A binder for this site has to satisfy mixed chemistry. The target, a DUF3225 domain-containing protein from an unclassified Pantoea, presents proline and phenylalanine rings beside hydroxyl groups, acidic side chains and loop backbone. Covering the rings can pay, but polar groups that lose their water need new partners.

Target sequence: MIMNDPKTVREITDIVKAYDKALIENDLDAINAFFLNSEEIVRYGPNENLYGAKAIAAFRAARPAGPKPRSVTAIHVIVTGKDHAIAHTEFFTPDSDKCGRQTQCWSRFPDGWKIIGAHVSYIS

Starting nanobody: QVQLQESGGGLVQPGGSLRLSCAASGSTSNIVRMGWYRQAPGKQRELVAAIVDNGITGYADSVKGRFTISRDNAKNTVYLQMNSLKPEDTAVYYCTARKANDLEPYWGQGTQVTVSS

Numbering runs sequentially along each chain, rather than by an antibody scheme. All structures and binding outcomes here are computed, not measured. Each candidate adds one mutation to the parent sequence, meaning the best design so far. Mutated residues always belong to the binder.

## Candidate 1

Would Val52 to Leu, in CDR2, be a mutation to regret ordering?

Prediction: No, binding improves. Valine rests against the target's Ser71, Phe92, Thr93 and Pro94. Leucine trades Phe92 for Arg70, and the binder's Ala100 now meets target Thr73. The longer nonpolar side chain probably fills this space better. Leu52 joins the parent sequence.

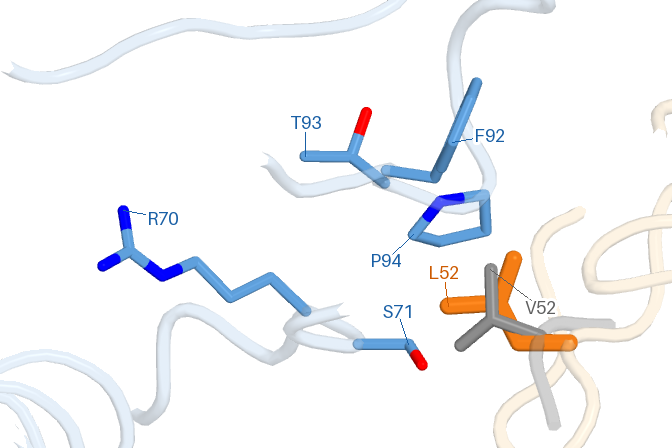
Val52 to Leu beside target Arg70, Ser71, Phe92, Thr93 and Pro94, with the old side chain gray, the new one orange and the target blue. The close-ups each come from a single predicted structure, whose polar contacts are dashed; the text follows the consensus of the predictions, so the two can differ.

## Candidate 2

How does Arg33 to Asp, in CDR1, alter the interaction?

Prediction: It is greatly diminished. Arginine hydrogen-bonds to the target backbone at Thr93, Pro94 and Ser96, and lies against Ser96 and Asp97. Aspartate yields no reliable model of the complex. It is probably too short, and brings negative charge toward an acidic loop.

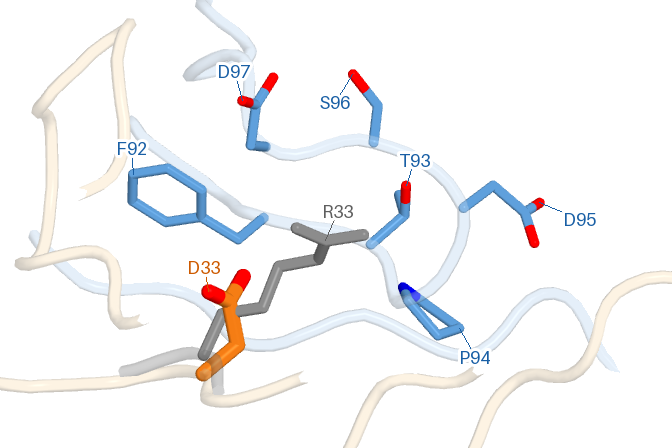
Arg33 to Asp, overlaid on the parent's pose, beside target Phe92 through Asp97.

## Candidate 3

Does Arg33 to Leu weaken or strengthen the association?

Prediction: It weakens it sharply, leaving the binding arrangement uncertain. Leucine is uncharged, so repulsion cannot be the whole story here. Losing arginine's reach and its hydrogen bonds to the loop is a likely cause.

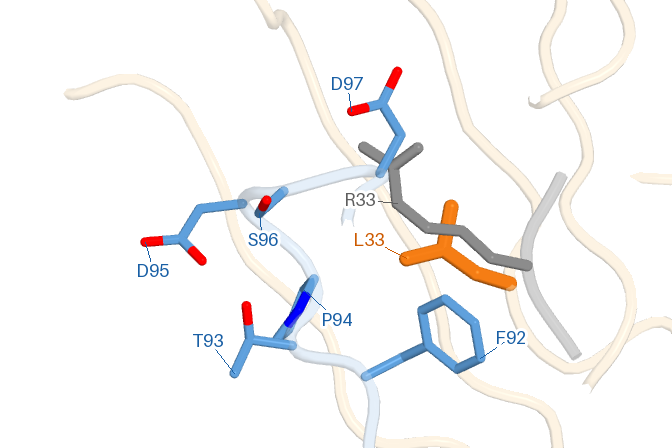
Arg33 to Leu near target Phe92 through Asp97.

## Candidate 4

What is the verdict on Arg33 to Tyr?

Prediction: About neutral. The backbone hydrogen bonds disappear, but tyrosine lies against target Phe92, Pro94, Ser96 and Asp97. Target Asp97 also gains a hydrogen bond from binder Tyr37 and a salt bridge with binder Arg98. These contacts seem to compensate, so positive charge at position 33 appears optional. The parent keeps arginine.

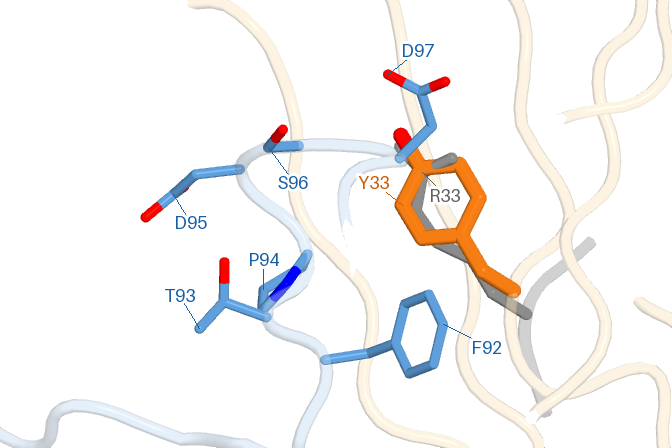
Arg33 to Tyr alongside target Phe92, Pro94, Ser96 and Asp97.

## Candidate 5

Does Pro105 to Trp, in CDR3, make the association less stable?

Prediction: Yes, much less. Proline only grazes target Asp97, yet tryptophan gives no convincing complex. So light a contact cannot explain the loss; the bulky ring may crowd the interface, or CDR3 may need proline's rigidity.

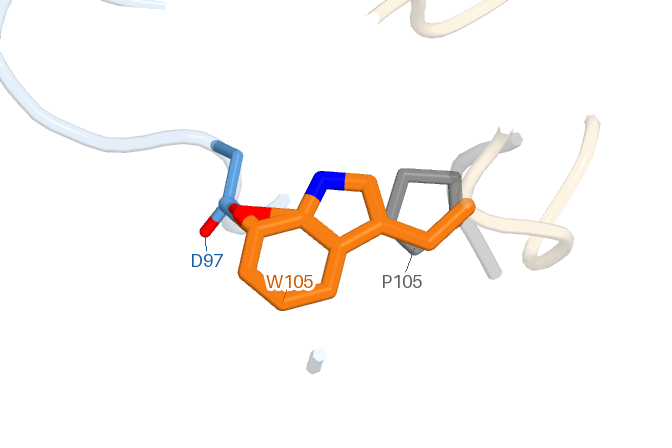
Pro105 to Trp near target Asp97.

## Candidate 6

Is Gly58 to Tyr, in CDR2, a gain, a loss or neutral for binding?

Prediction: A large gain. Glycine hardly reaches target Pro94, whereas tyrosine lies against both Pro94 and Asp95. Aromatic rings pair well with proline, which plausibly outweighs losing binder Arg33's hydrogen bond to Thr93 and binder Ala50's contact with Pro94. Tyr58 is carried forward.

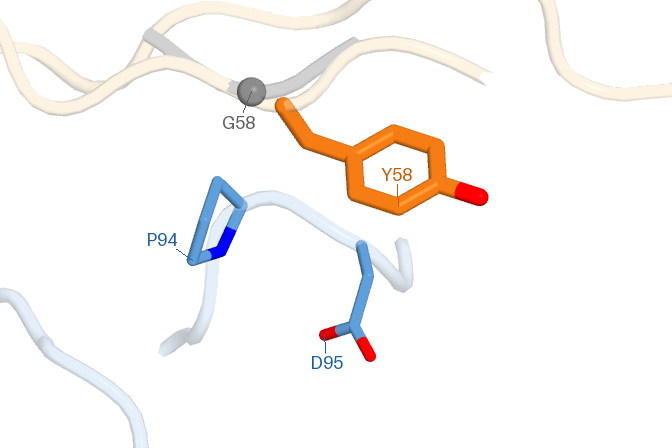
Gly58 to Tyr beside target Pro94 and Asp95.

## Candidate 7

Would ordering Ile56 to Thr, in CDR2, be cause for regret?

Prediction: Probably, as binding gets worse. Both side chains touch target Pro69 and Pro94, so the contacts do not explain the difference. A hydroxyl may be poorly accommodated between these nonpolar rings. Ile56 stays.

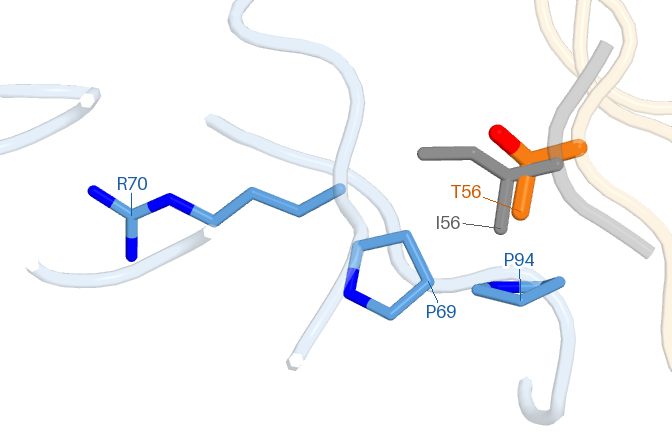
Ile56 to Thr near target Pro69, Arg70 and Pro94.

## Candidate 8

What does Leu52 to Asn do to the interaction?

Prediction: It diminishes it severely. In the current parent, leucine nestles against target Arg70, Phe92, Thr93 and Pro94. Asparagine is similar in size but produces no dependable placement, suggesting that this spot needs nonpolar character.

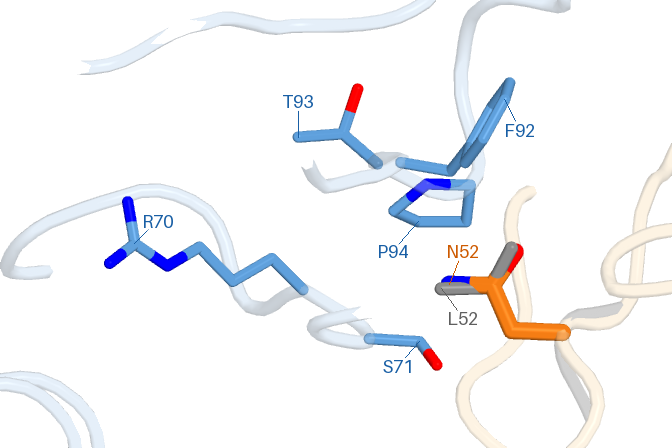
Leu52 to Asn, overlaid on the parent's pose, among target Arg70, Ser71, Phe92, Thr93 and Pro94.

## Candidate 9

Does Tyr58 to Trp strengthen or weaken the association?

Prediction: Neither, to any clear degree. Tryptophan covers the same target residues, Pro94 and Asp95. An aromatic face seems to be what counts, with no evident benefit from a larger one. The parent retains tyrosine.

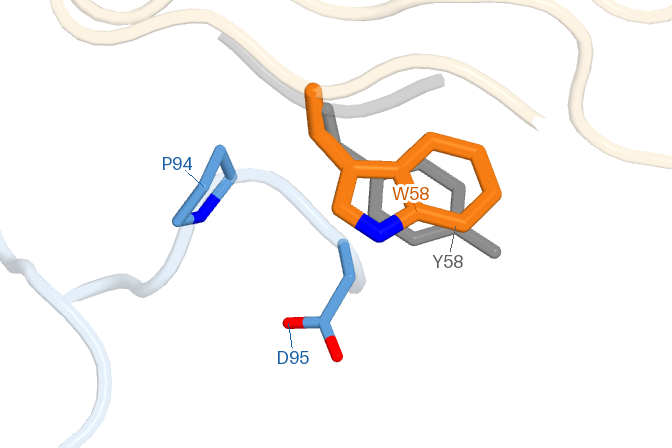
Tyr58 to Trp against target Pro94 and Asp95.

## Candidate 10

How should Arg33 to Asn be judged?

Prediction: Strongly detrimental. The parent's arginine hydrogen-bonds to the backbone of target Pro94 and Ser96 and touches Asp97. Asparagine can donate hydrogen bonds too, but no trustworthy complex emerges. Since only arginine and tyrosine hold up here, reach probably matters more than polarity alone.

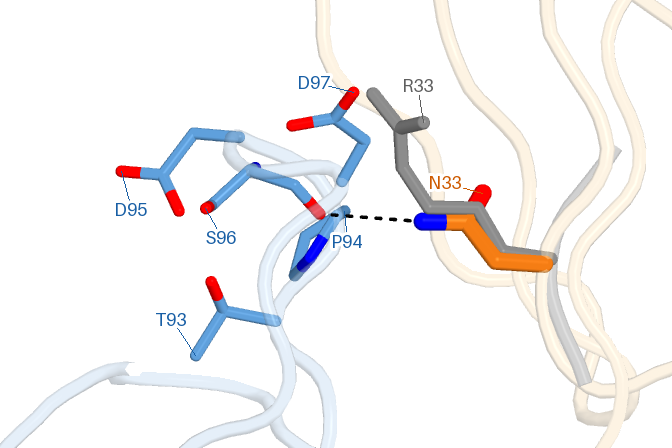
Arg33 to Asn near target Thr93 through Asp97.

## Candidate 11

Does Val32 to Leu, in CDR1, destabilize the association?

Prediction: Yes, greatly. Valine sits against the target's strand residues Thr73 and Phe92, while the leucine variant cannot be placed with confidence. Both are nonpolar, which points to shape: this space may suit only a compact side chain.

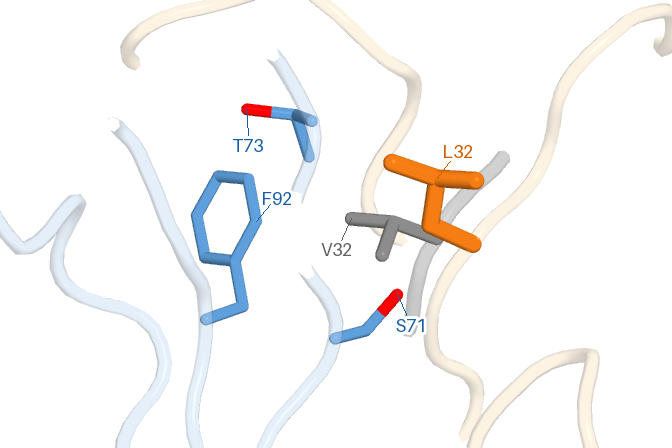
Val32 to Leu beside target Ser71, Thr73 and Phe92.

## Candidate 12

Which label fits Ile56 to Arg: gain, loss or neutral?

Prediction: Loss. Arginine keeps isoleucine's contact with target Pro69 but gives up Pro94. As with threonine, a polar side chain seems to find no useful partner here. The parent is unchanged.

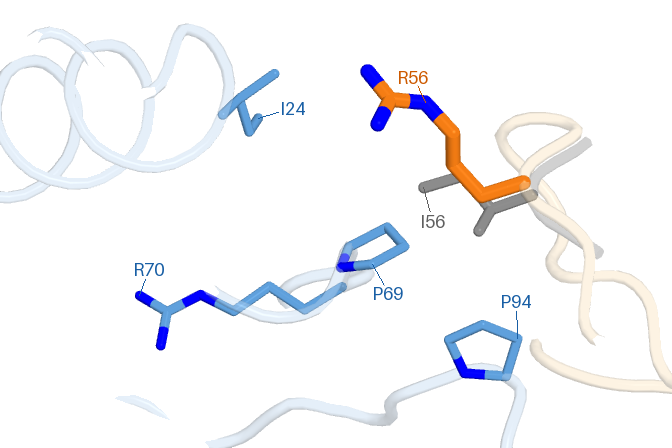
Ile56 to Arg near target Ile24, Pro69, Arg70 and Pro94.

## Candidate 13

Is Leu52 to Lys an order one would regret?

Prediction: Very likely, as binding gets far worse. Leucine's fit against target Arg70, Phe92, Thr93 and Pro94 gives way to an unresolved arrangement. Burying a positive charge near Arg70 is probably costly, consistent with the nonpolar preference that asparagine suggests.

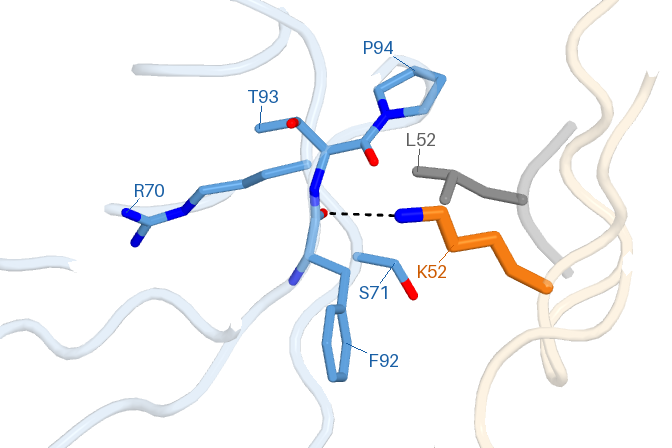
Leu52 to Lys among target Arg70, Ser71, Phe92, Thr93 and Pro94.

## Candidate 14

How does Ile56 to Gly affect the interaction?

Prediction: It is enhanced. Isoleucine leans on target Pro69 and Pro94, which glycine merely brushes, so the contacts do not account for the gain. Glycine may let CDR2 settle more comfortably without adding the polar group that threonine and arginine bring. Gly56 enters the parent sequence.

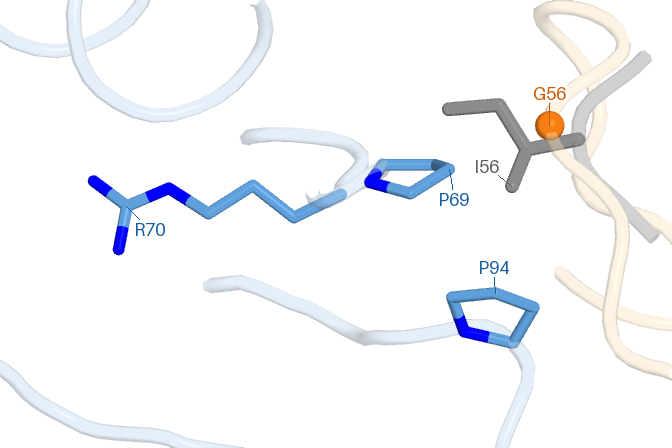
Ile56 to Gly near target Pro69, Arg70 and Pro94.

## Candidate 15

Does Asp102 to Glu, in CDR3, weaken or strengthen the association?

Prediction: It makes little difference. Neither residue keeps a consistent contact with the target, and the charge is the same, so the interface probably feels little change. Asp102 stays.

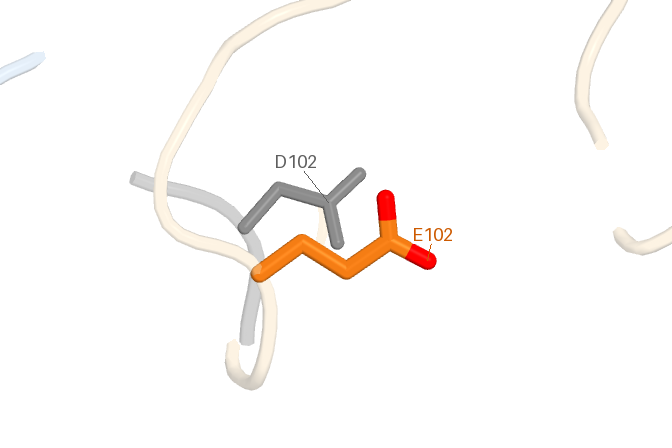
Asp102 to Glu, with no target residue close enough to be drawn.

## Candidate 16

What is the verdict on Arg98 to Lys, in CDR3?

Prediction: Beneficial. Arginine touches target Phe92 and hydrogen-bonds to the backbone of Asp97. Lysine lies against both residues without that bond. Its slimmer tip may fit better while keeping positive charge near the acidic loop, though the contacts leave the cause open. Lys98 is kept.

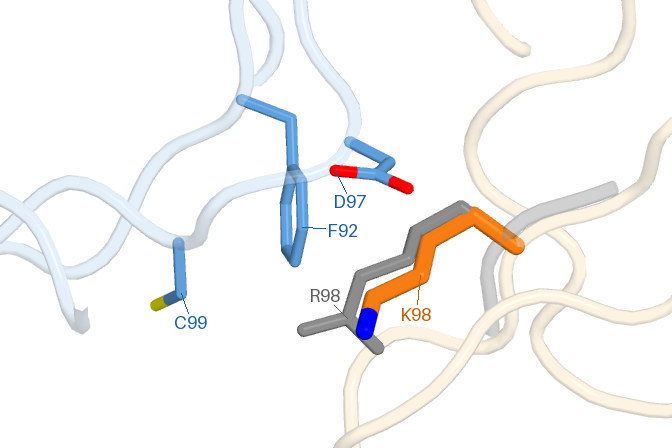
Arg98 to Lys beside target Phe92, Asp97 and Cys99.

## What the predictions favor

The best design combines Val52 to Leu, Ile56 to Gly, Gly58 to Tyr and Arg98 to Lys. It is predicted to bind far better than the starting nanobody, with a confidently modelled interface.

Final sequence: QVQLQESGGGLVQPGGSLRLSCAASGSTSNIVRMGWYRQAPGKQRELVAAILDNGGTYYADSVKGRFTISRDNAKNTVYLQMNSLKPEDTAVYYCTAKKANDLEPYWGQGTQVTVSS

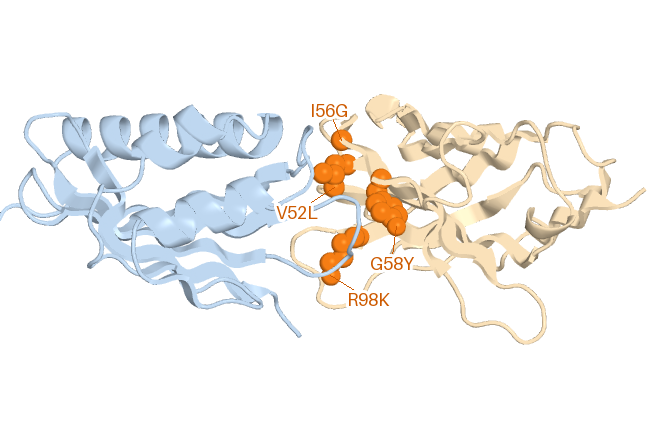
The whole final complex, with the target pale blue, the binder pale orange and side chains that differ from the start as orange spheres.

The predictions favor a binder that encloses the target's stretch from Phe92 to Asp97, especially Pro94. That calls for nonpolar leucine at binder position 52, an aromatic ring at 58, and a far-reaching arginine or tyrosine at 33. Compact Val32 suits target Thr73 and Phe92, lysine is preferred to arginine at 98, and glycine does best among the residues tried at 56.

Binder Asp53 and Asn54 add modelled hydrogen bonds to target Ser71 and the Arg70 backbone, while Leu47 and Ala100 touch target Asp95 and Thr73, respectively; their importance is untested.

The models argue against polar or charged residues at 52, threonine or arginine at 56, shorter side chains at 33, leucine at 32 and tryptophan in place of Pro105. Added bulk is favored where there appears to be room, as over target Pro94 and Asp95.